User: The target is a YdbC family protein from Bacillota, possibly just one domain of it.

Target sequence: MNKFKYEIKKHIGIISTSSDEKVATEVNIISYNDAPEKVDIRSWNKETGRMYKGIALTYSEAQTLKDLLSNLEEN

Starting antibody Fv: VH: QVQLQQSGPELVRPGVSVKISCKGSGYTFTSYFMHWVKQSHAESLEWIGVINTEQGRTNYNQKFKDKATMTVDISSSTAYLELARLTSEDSAIYYCAREDPLTNAFDYWGQGTLVTVSS VL: DIVMTQTPKFLLVSAGDKVTITCKASQSIDNSVTWYQQKPGQSPKLLIYYASNRYTGVPDRFTGSGYGTDFTFTISTVQAEDLAVYFCQQTYSEPLTFGGGTKVEIK

In silico complex, binder last:
């Protein structure tokens, strides 16, 4: 609460960018408050560095998501 | 105890500039974004902009882009709002507010700084 | 800019009454709505974030709901100390915007 930090360990990629190109939805490997790394999916304001609502997945959860998304093309 | 302490009220003539301060204490100043909000009357809140307190990068509401300048002094854990070329329409209470990065909500607000522009 | 249309503008109620305040967003903002309370002479105070989550220390009588464009804030059993102006705010995109406020007075 009184000290919040994060470290982007690796930038995986950009899912989408807002029409004015100021906000990008990204996939990153992030450590929050020195915790173990997570696969983080969220939007960022690229002008200020503000983070928006997102989801942080363990590596195991991200692999499950990968598998589930592979099935999206067959529906 | 998280506290945002703002500078005192300002009574100024039109055309003058004013610089309002907001000192953050009880938390890591550079871990949180700072926002500024104008309250013209009891039922009117307007977002002025946000500043990255670590890097000084800003985003302004277009309405205030030519009126307001936000800065920070990390060494004193203080954010500043400068208002230029004041008119009576700038008379308001100005708040600083800390953003919780996980909720995007303003979890702590300064006490407000009354700016009165007298004709 | 996303417009937040807040209704009603004013409520006069008795202690124990239920208060219902709505905000409508001019576009879908998912659940990115925050509610604040501003008592006379004070700064705004965070009550609810992401439409329905109570901030720490906020009493259970304050609730919120909604998704998309229509959001509701409720005080189930209003108390004299709840006399305030209430604001919704969208946090979906910049510029961040507030509703016009609802003044709640207790008889």

Where is the site?

Expert: It spans the target's Asn2 to Phe4 and the strands and loops from Asn45 to Lys53. Numbering is sequential along each chain, including the antibody's. Every structure and binding effect described here is computed, not measured.

User: How does binding shift, if at all, with light-chain Asn31Asp?

Expert: It is predicted to shift upward. In CDR-L1, Asn31 hydrogen-bonds to the target's Lys53. Aspartate makes this a salt bridge, probably helping by adding charge attraction at nearly the same size. This mutant becomes the parent sequence.

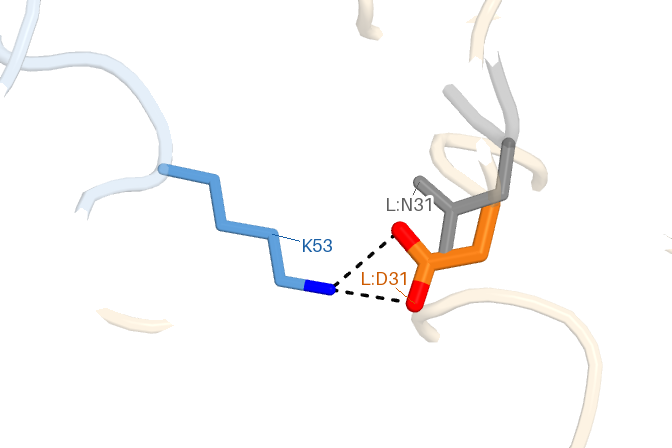
Light-chain Asn31Asp beside target Lys53, with the old side chain gray, the new one orange and target residues blue. Each close-up shows one of several predicted models, with close polar atoms joined by dashes; some don't hold up in repeat predictions, and the text doesn't count them.

User: What does heavy-chain Tyr27Lys do to the strength of the complex?

Expert: It greatly weakens it in the prediction. Tyr27 in CDR-H1 rests against the target's Asn2, while the lysine mutant has no reliable placement. The ring may support both that contact and the loop's shape.

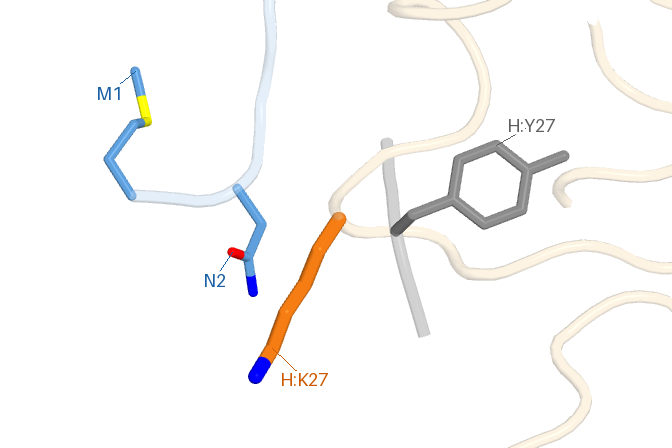
Heavy-chain Tyr27Lys with target Met1 and Asn2.

User: Is binding lower or higher after heavy-chain Pro101Phe?

Expert: Much lower, as modelled. Pro101 in CDR-H3 nestles against the target's Phe4 and Met51. With phenylalanine, no dependable complex emerges, perhaps because the spot needs proline's compactness or rigidity.

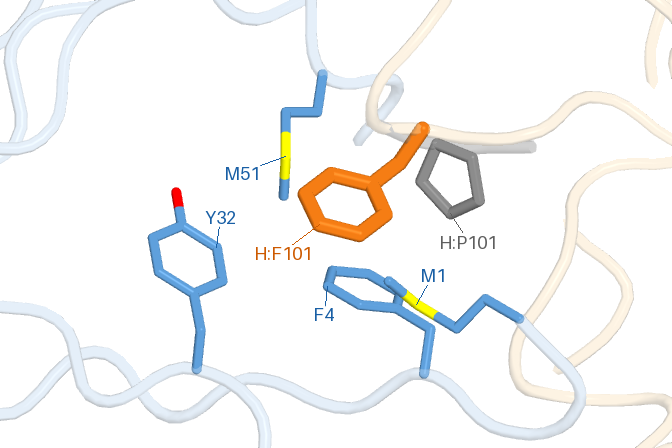
Heavy-chain Pro101Phe with target Met1, Phe4, Tyr32 and Met51.

User: Does heavy-chain Ser31Asn shift binding?

Expert: It shifts predicted binding downward. Like serine, asparagine touches the target's Phe4 and hydrogen-bonds to its backbone. But nearby heavy-chain Thr28 loses its backbone hydrogen bond with target Asn2 and its contact with Lys3, suggesting that the larger residue nudges CDR-H1 aside.

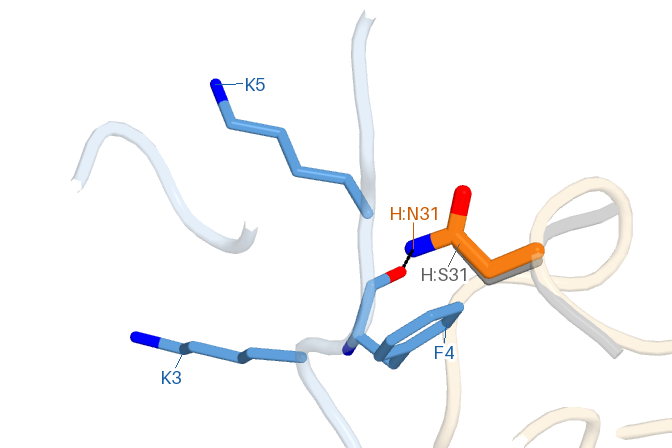
Heavy-chain Ser31Asn with target Lys3, Phe4 and Lys5.

User: How does light-chain Thr91Asn affect the complex's strength?

Expert: It is expected to weaken it. This CDR-L3 position only grazes the target, at Tyr52 before and Arg50 after. Heavy-chain Val50 and Pro101 lose their respective contacts with target Arg50 and Met51, so the effect may be indirect.

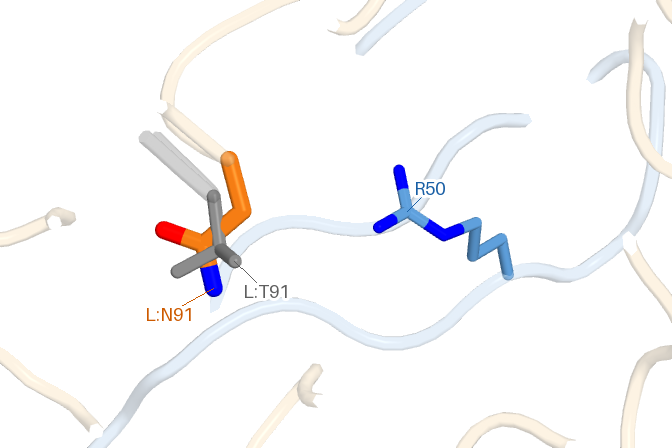
Light-chain Thr91Asn with target Arg50.

User: Is binding higher or lower with heavy-chain Glu99Phe?

Expert: Far lower, by prediction. Glu99 in CDR-H3 lies against the target's Arg50 and forms a salt bridge with it. The mutant's binding arrangement is uncertain, plausibly because a bulky, neutral ring replaces a charge partner.

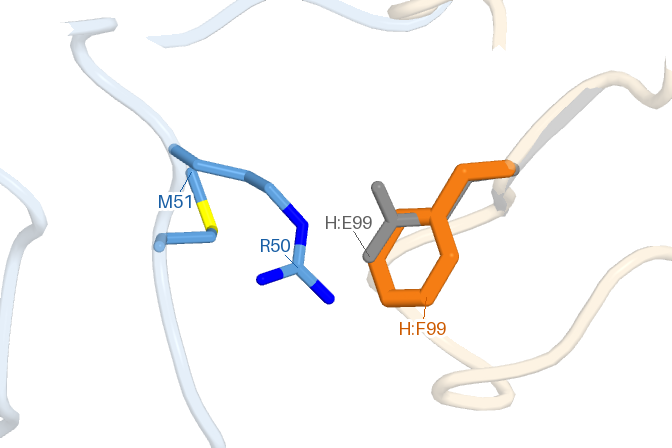
Heavy-chain Glu99Phe, laid onto the parent's pose, with target Arg50 and Met51.

User: Which way, if any, does heavy-chain Tyr32Trp shift binding?

Expert: Downward, in the model. This CDR-H1 tyrosine touches the target's Asn2 and Phe4, while tryptophan keeps only Phe4. Heavy-chain Leu102 gains a contact with the target's own Tyr32, but heavy-chain Thr28 and Phe33 lose target Lys3 and Thr48, respectively. The larger ring seems to unsettle the loop.

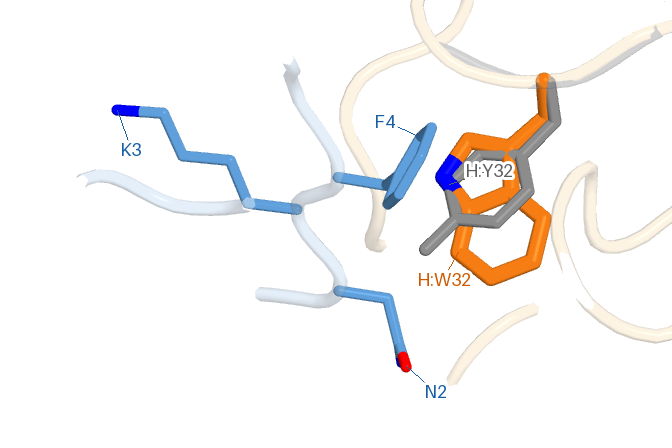
Heavy-chain Tyr32Trp with target Asn2, Lys3 and Phe4.

User: What does heavy-chain Asn104Leu do to the complex?

Expert: It is predicted to strengthen it. This CDR-H3 position trades a hydrogen bond to the backbone of target Met51 for contact with target Tyr52, and heavy-chain Tyr32 now reaches target Lys3. Covering an aromatic ring with a nonpolar side chain apparently outweighs the lost bond. The mutation joins light-chain Asn31Asp in the parent sequence.

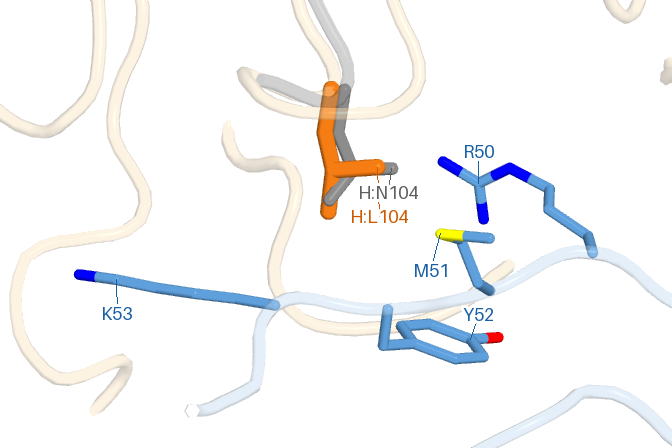
Heavy-chain Asn104Leu with target Arg50, Met51, Tyr52 and Lys53.

User: Is binding lower or higher after heavy-chain Phe33Tyr?

Expert: Lower, as computed. Phe33 in CDR-H1 lies along the target's Thr48, Gly49 and Arg50. Tyrosine hydrogen-bonds to the backbone of all three, but no longer sits snugly on Gly49, and heavy-chain Pro101 loses target Met51. Accommodating the hydroxyl may cost more than its bonds return.

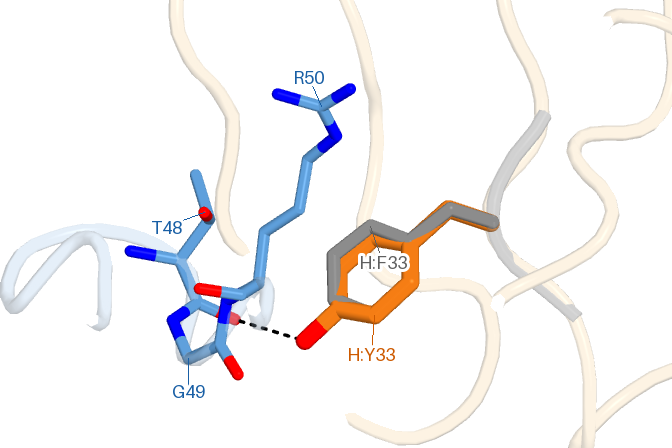
Heavy-chain Phe33Tyr with target Thr48, Gly49 and Arg50.

User: How does binding shift with heavy-chain Phe33Trp?

Expert: Sharply downward, in the prediction. Phenylalanine's fit along target Thr48 to Arg50 gives way to an unresolved docking position. Together with the tyrosine mutant, this suggests little room for a larger ring.

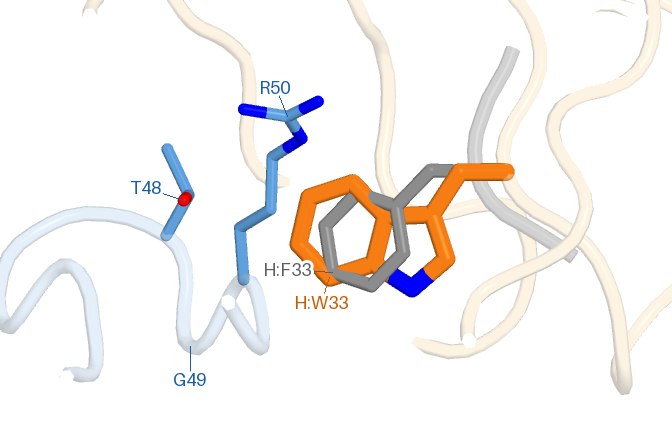
Heavy-chain Phe33Trp with target Thr48, Gly49 and Arg50.

User: What does light-chain Asp31Arg do to the strength of the complex?

Expert: It weakens the modelled complex greatly. The salt bridge with target Lys53 loses its acid, and no trustworthy arrangement is found. Repulsion between two positive charges would fit the order here: aspartate, then asparagine, then arginine.

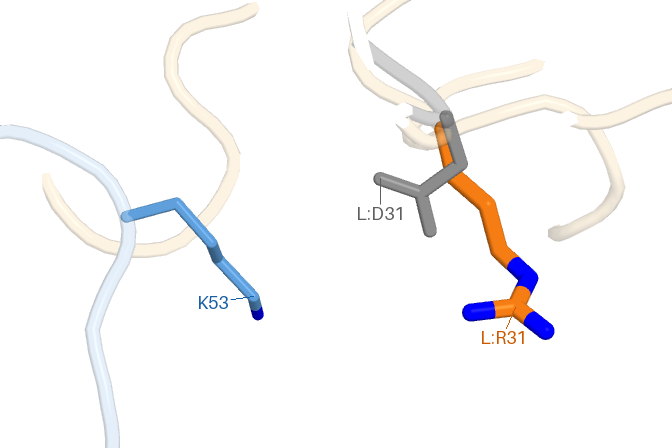
Light-chain Asp31Arg with target Lys53.

User: Does heavy-chain Arg57Tyr leave binding lower or higher?

Expert: Neither; predicted binding is essentially the same. Arg57 in CDR-H2 hydrogen-bonds to the backbone of target Lys46 and Glu47 and touches Glu47 and Thr48. Tyrosine keeps only the Thr48 contact, so those bonds may add little, or the ring may compensate. The parent sequence keeps arginine.

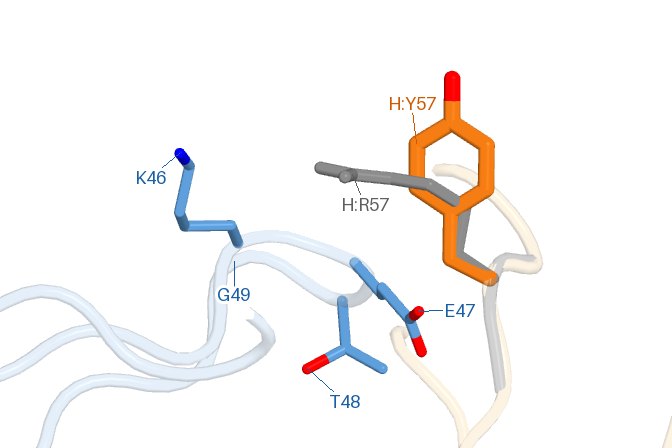
Heavy-chain Arg57Tyr with target Lys46, Glu47, Thr48 and Gly49.

User: Is there any shift with light-chain Glu94Asp?

Expert: A large downward one is predicted. Both acids at this CDR-L3 position form a salt bridge with target Arg50, but aspartate hydrogen-bonds to target Tyr52 instead of Asn45. Heavy-chain Arg57 gains a bond to target Thr48's backbone, while heavy-chain Pro101 loses target Met51. Glutamate's reach seems to matter, though these changes hardly explain so large a drop.

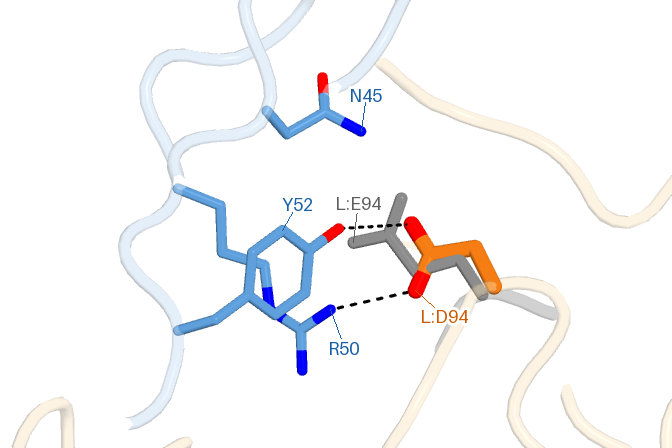
Light-chain Glu94Asp with target Asn45, Arg50 and Tyr52.

User: What does heavy-chain Ser31Asp do to the complex's strength?

Expert: It is expected to weaken it considerably. Aspartate gives up serine's contacts with target Phe4 for a salt bridge with target Lys5. Heavy-chain Tyr27 and Thr28 both lose target Asn2, and Thr28 also loses Lys3. As with asparagine, a larger side chain appears to displace CDR-H1.

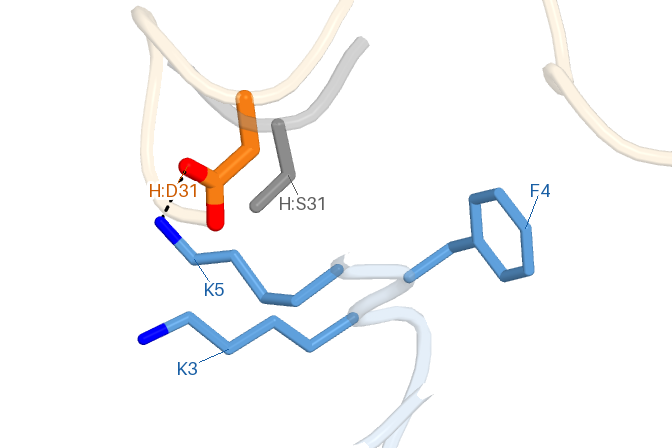
Heavy-chain Ser31Asp with target Lys3, Phe4 and Lys5.

User: Is binding lower or higher after heavy-chain Arg98Ser?

Expert: Much lower, as modelled. Arg98 has no consistent target contact, yet the serine mutant cannot be placed with confidence. Contacts don't explain this; the arginine may brace the base of CDR-H3.

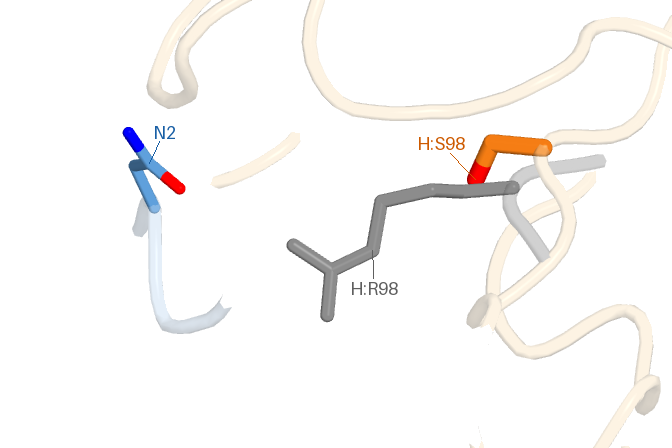
Heavy-chain Arg98Ser with target Asn2.

User: Which design comes out best overall?

Expert: The one with light-chain Asn31Asp + heavy-chain Asn104Leu. Its predicted binding is far better than the starting design's, with moderate confidence in the interface.

Its sequence: VH: QVQLQQSGPELVRPGVSVKISCKGSGYTFTSYFMHWVKQSHAESLEWIGVINTEQGRTNYNQKFKDKATMTVDISSSTAYLELARLTSEDSAIYYCAREDPLTLAFDYWGQGTLVTVSS VL: DIVMTQTPKFLLVSAGDKVTITCKASQSIDDSVTWYQQKPGQSPKLLIYYASNRYTGVPDRFTGSGYGTDFTFTISTVQAEDLAVYFCQQTYSEPLTFGGGTKVEIK

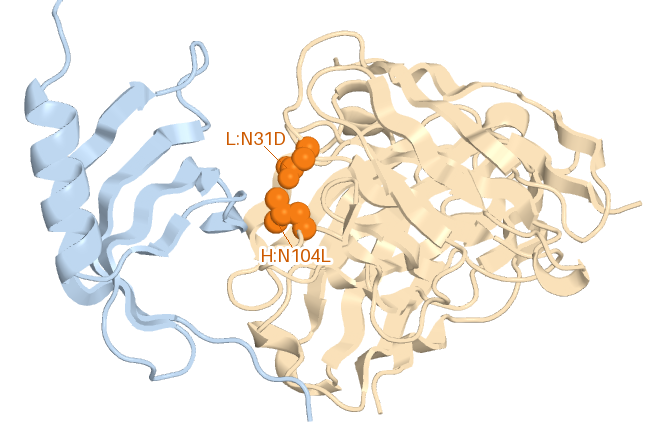
The whole final complex, target pale blue and binder pale orange, with side chains that differ from the start as orange spheres.

User: What does this target want from a binder?

Expert: The predictions favor acids facing its positive charges: light-chain Asp31 for Lys53, and heavy-chain Glu99 and full-length light-chain Glu94 for Arg50. They also favor well-fitted nonpolar side chains, with heavy-chain Leu104 on target Tyr52, Pro101 against target Phe4 and Met51, and Phe33 along target Thr48 to Arg50.

Along the target's Asn2 to Phe4, they prefer heavy-chain Tyr27, a small Ser31 and Tyr32. Heavy-chain Arg98 and light-chain Thr91 seem worth keeping despite little direct contact, while heavy-chain position 57 accepts arginine or tyrosine.

They disfavor a positive charge facing target Lys53, bulkier residues at heavy-chain positions 31 to 33 and 101, and new hydrogen bonds or salt bridges that come at the expense of the surrounding fit.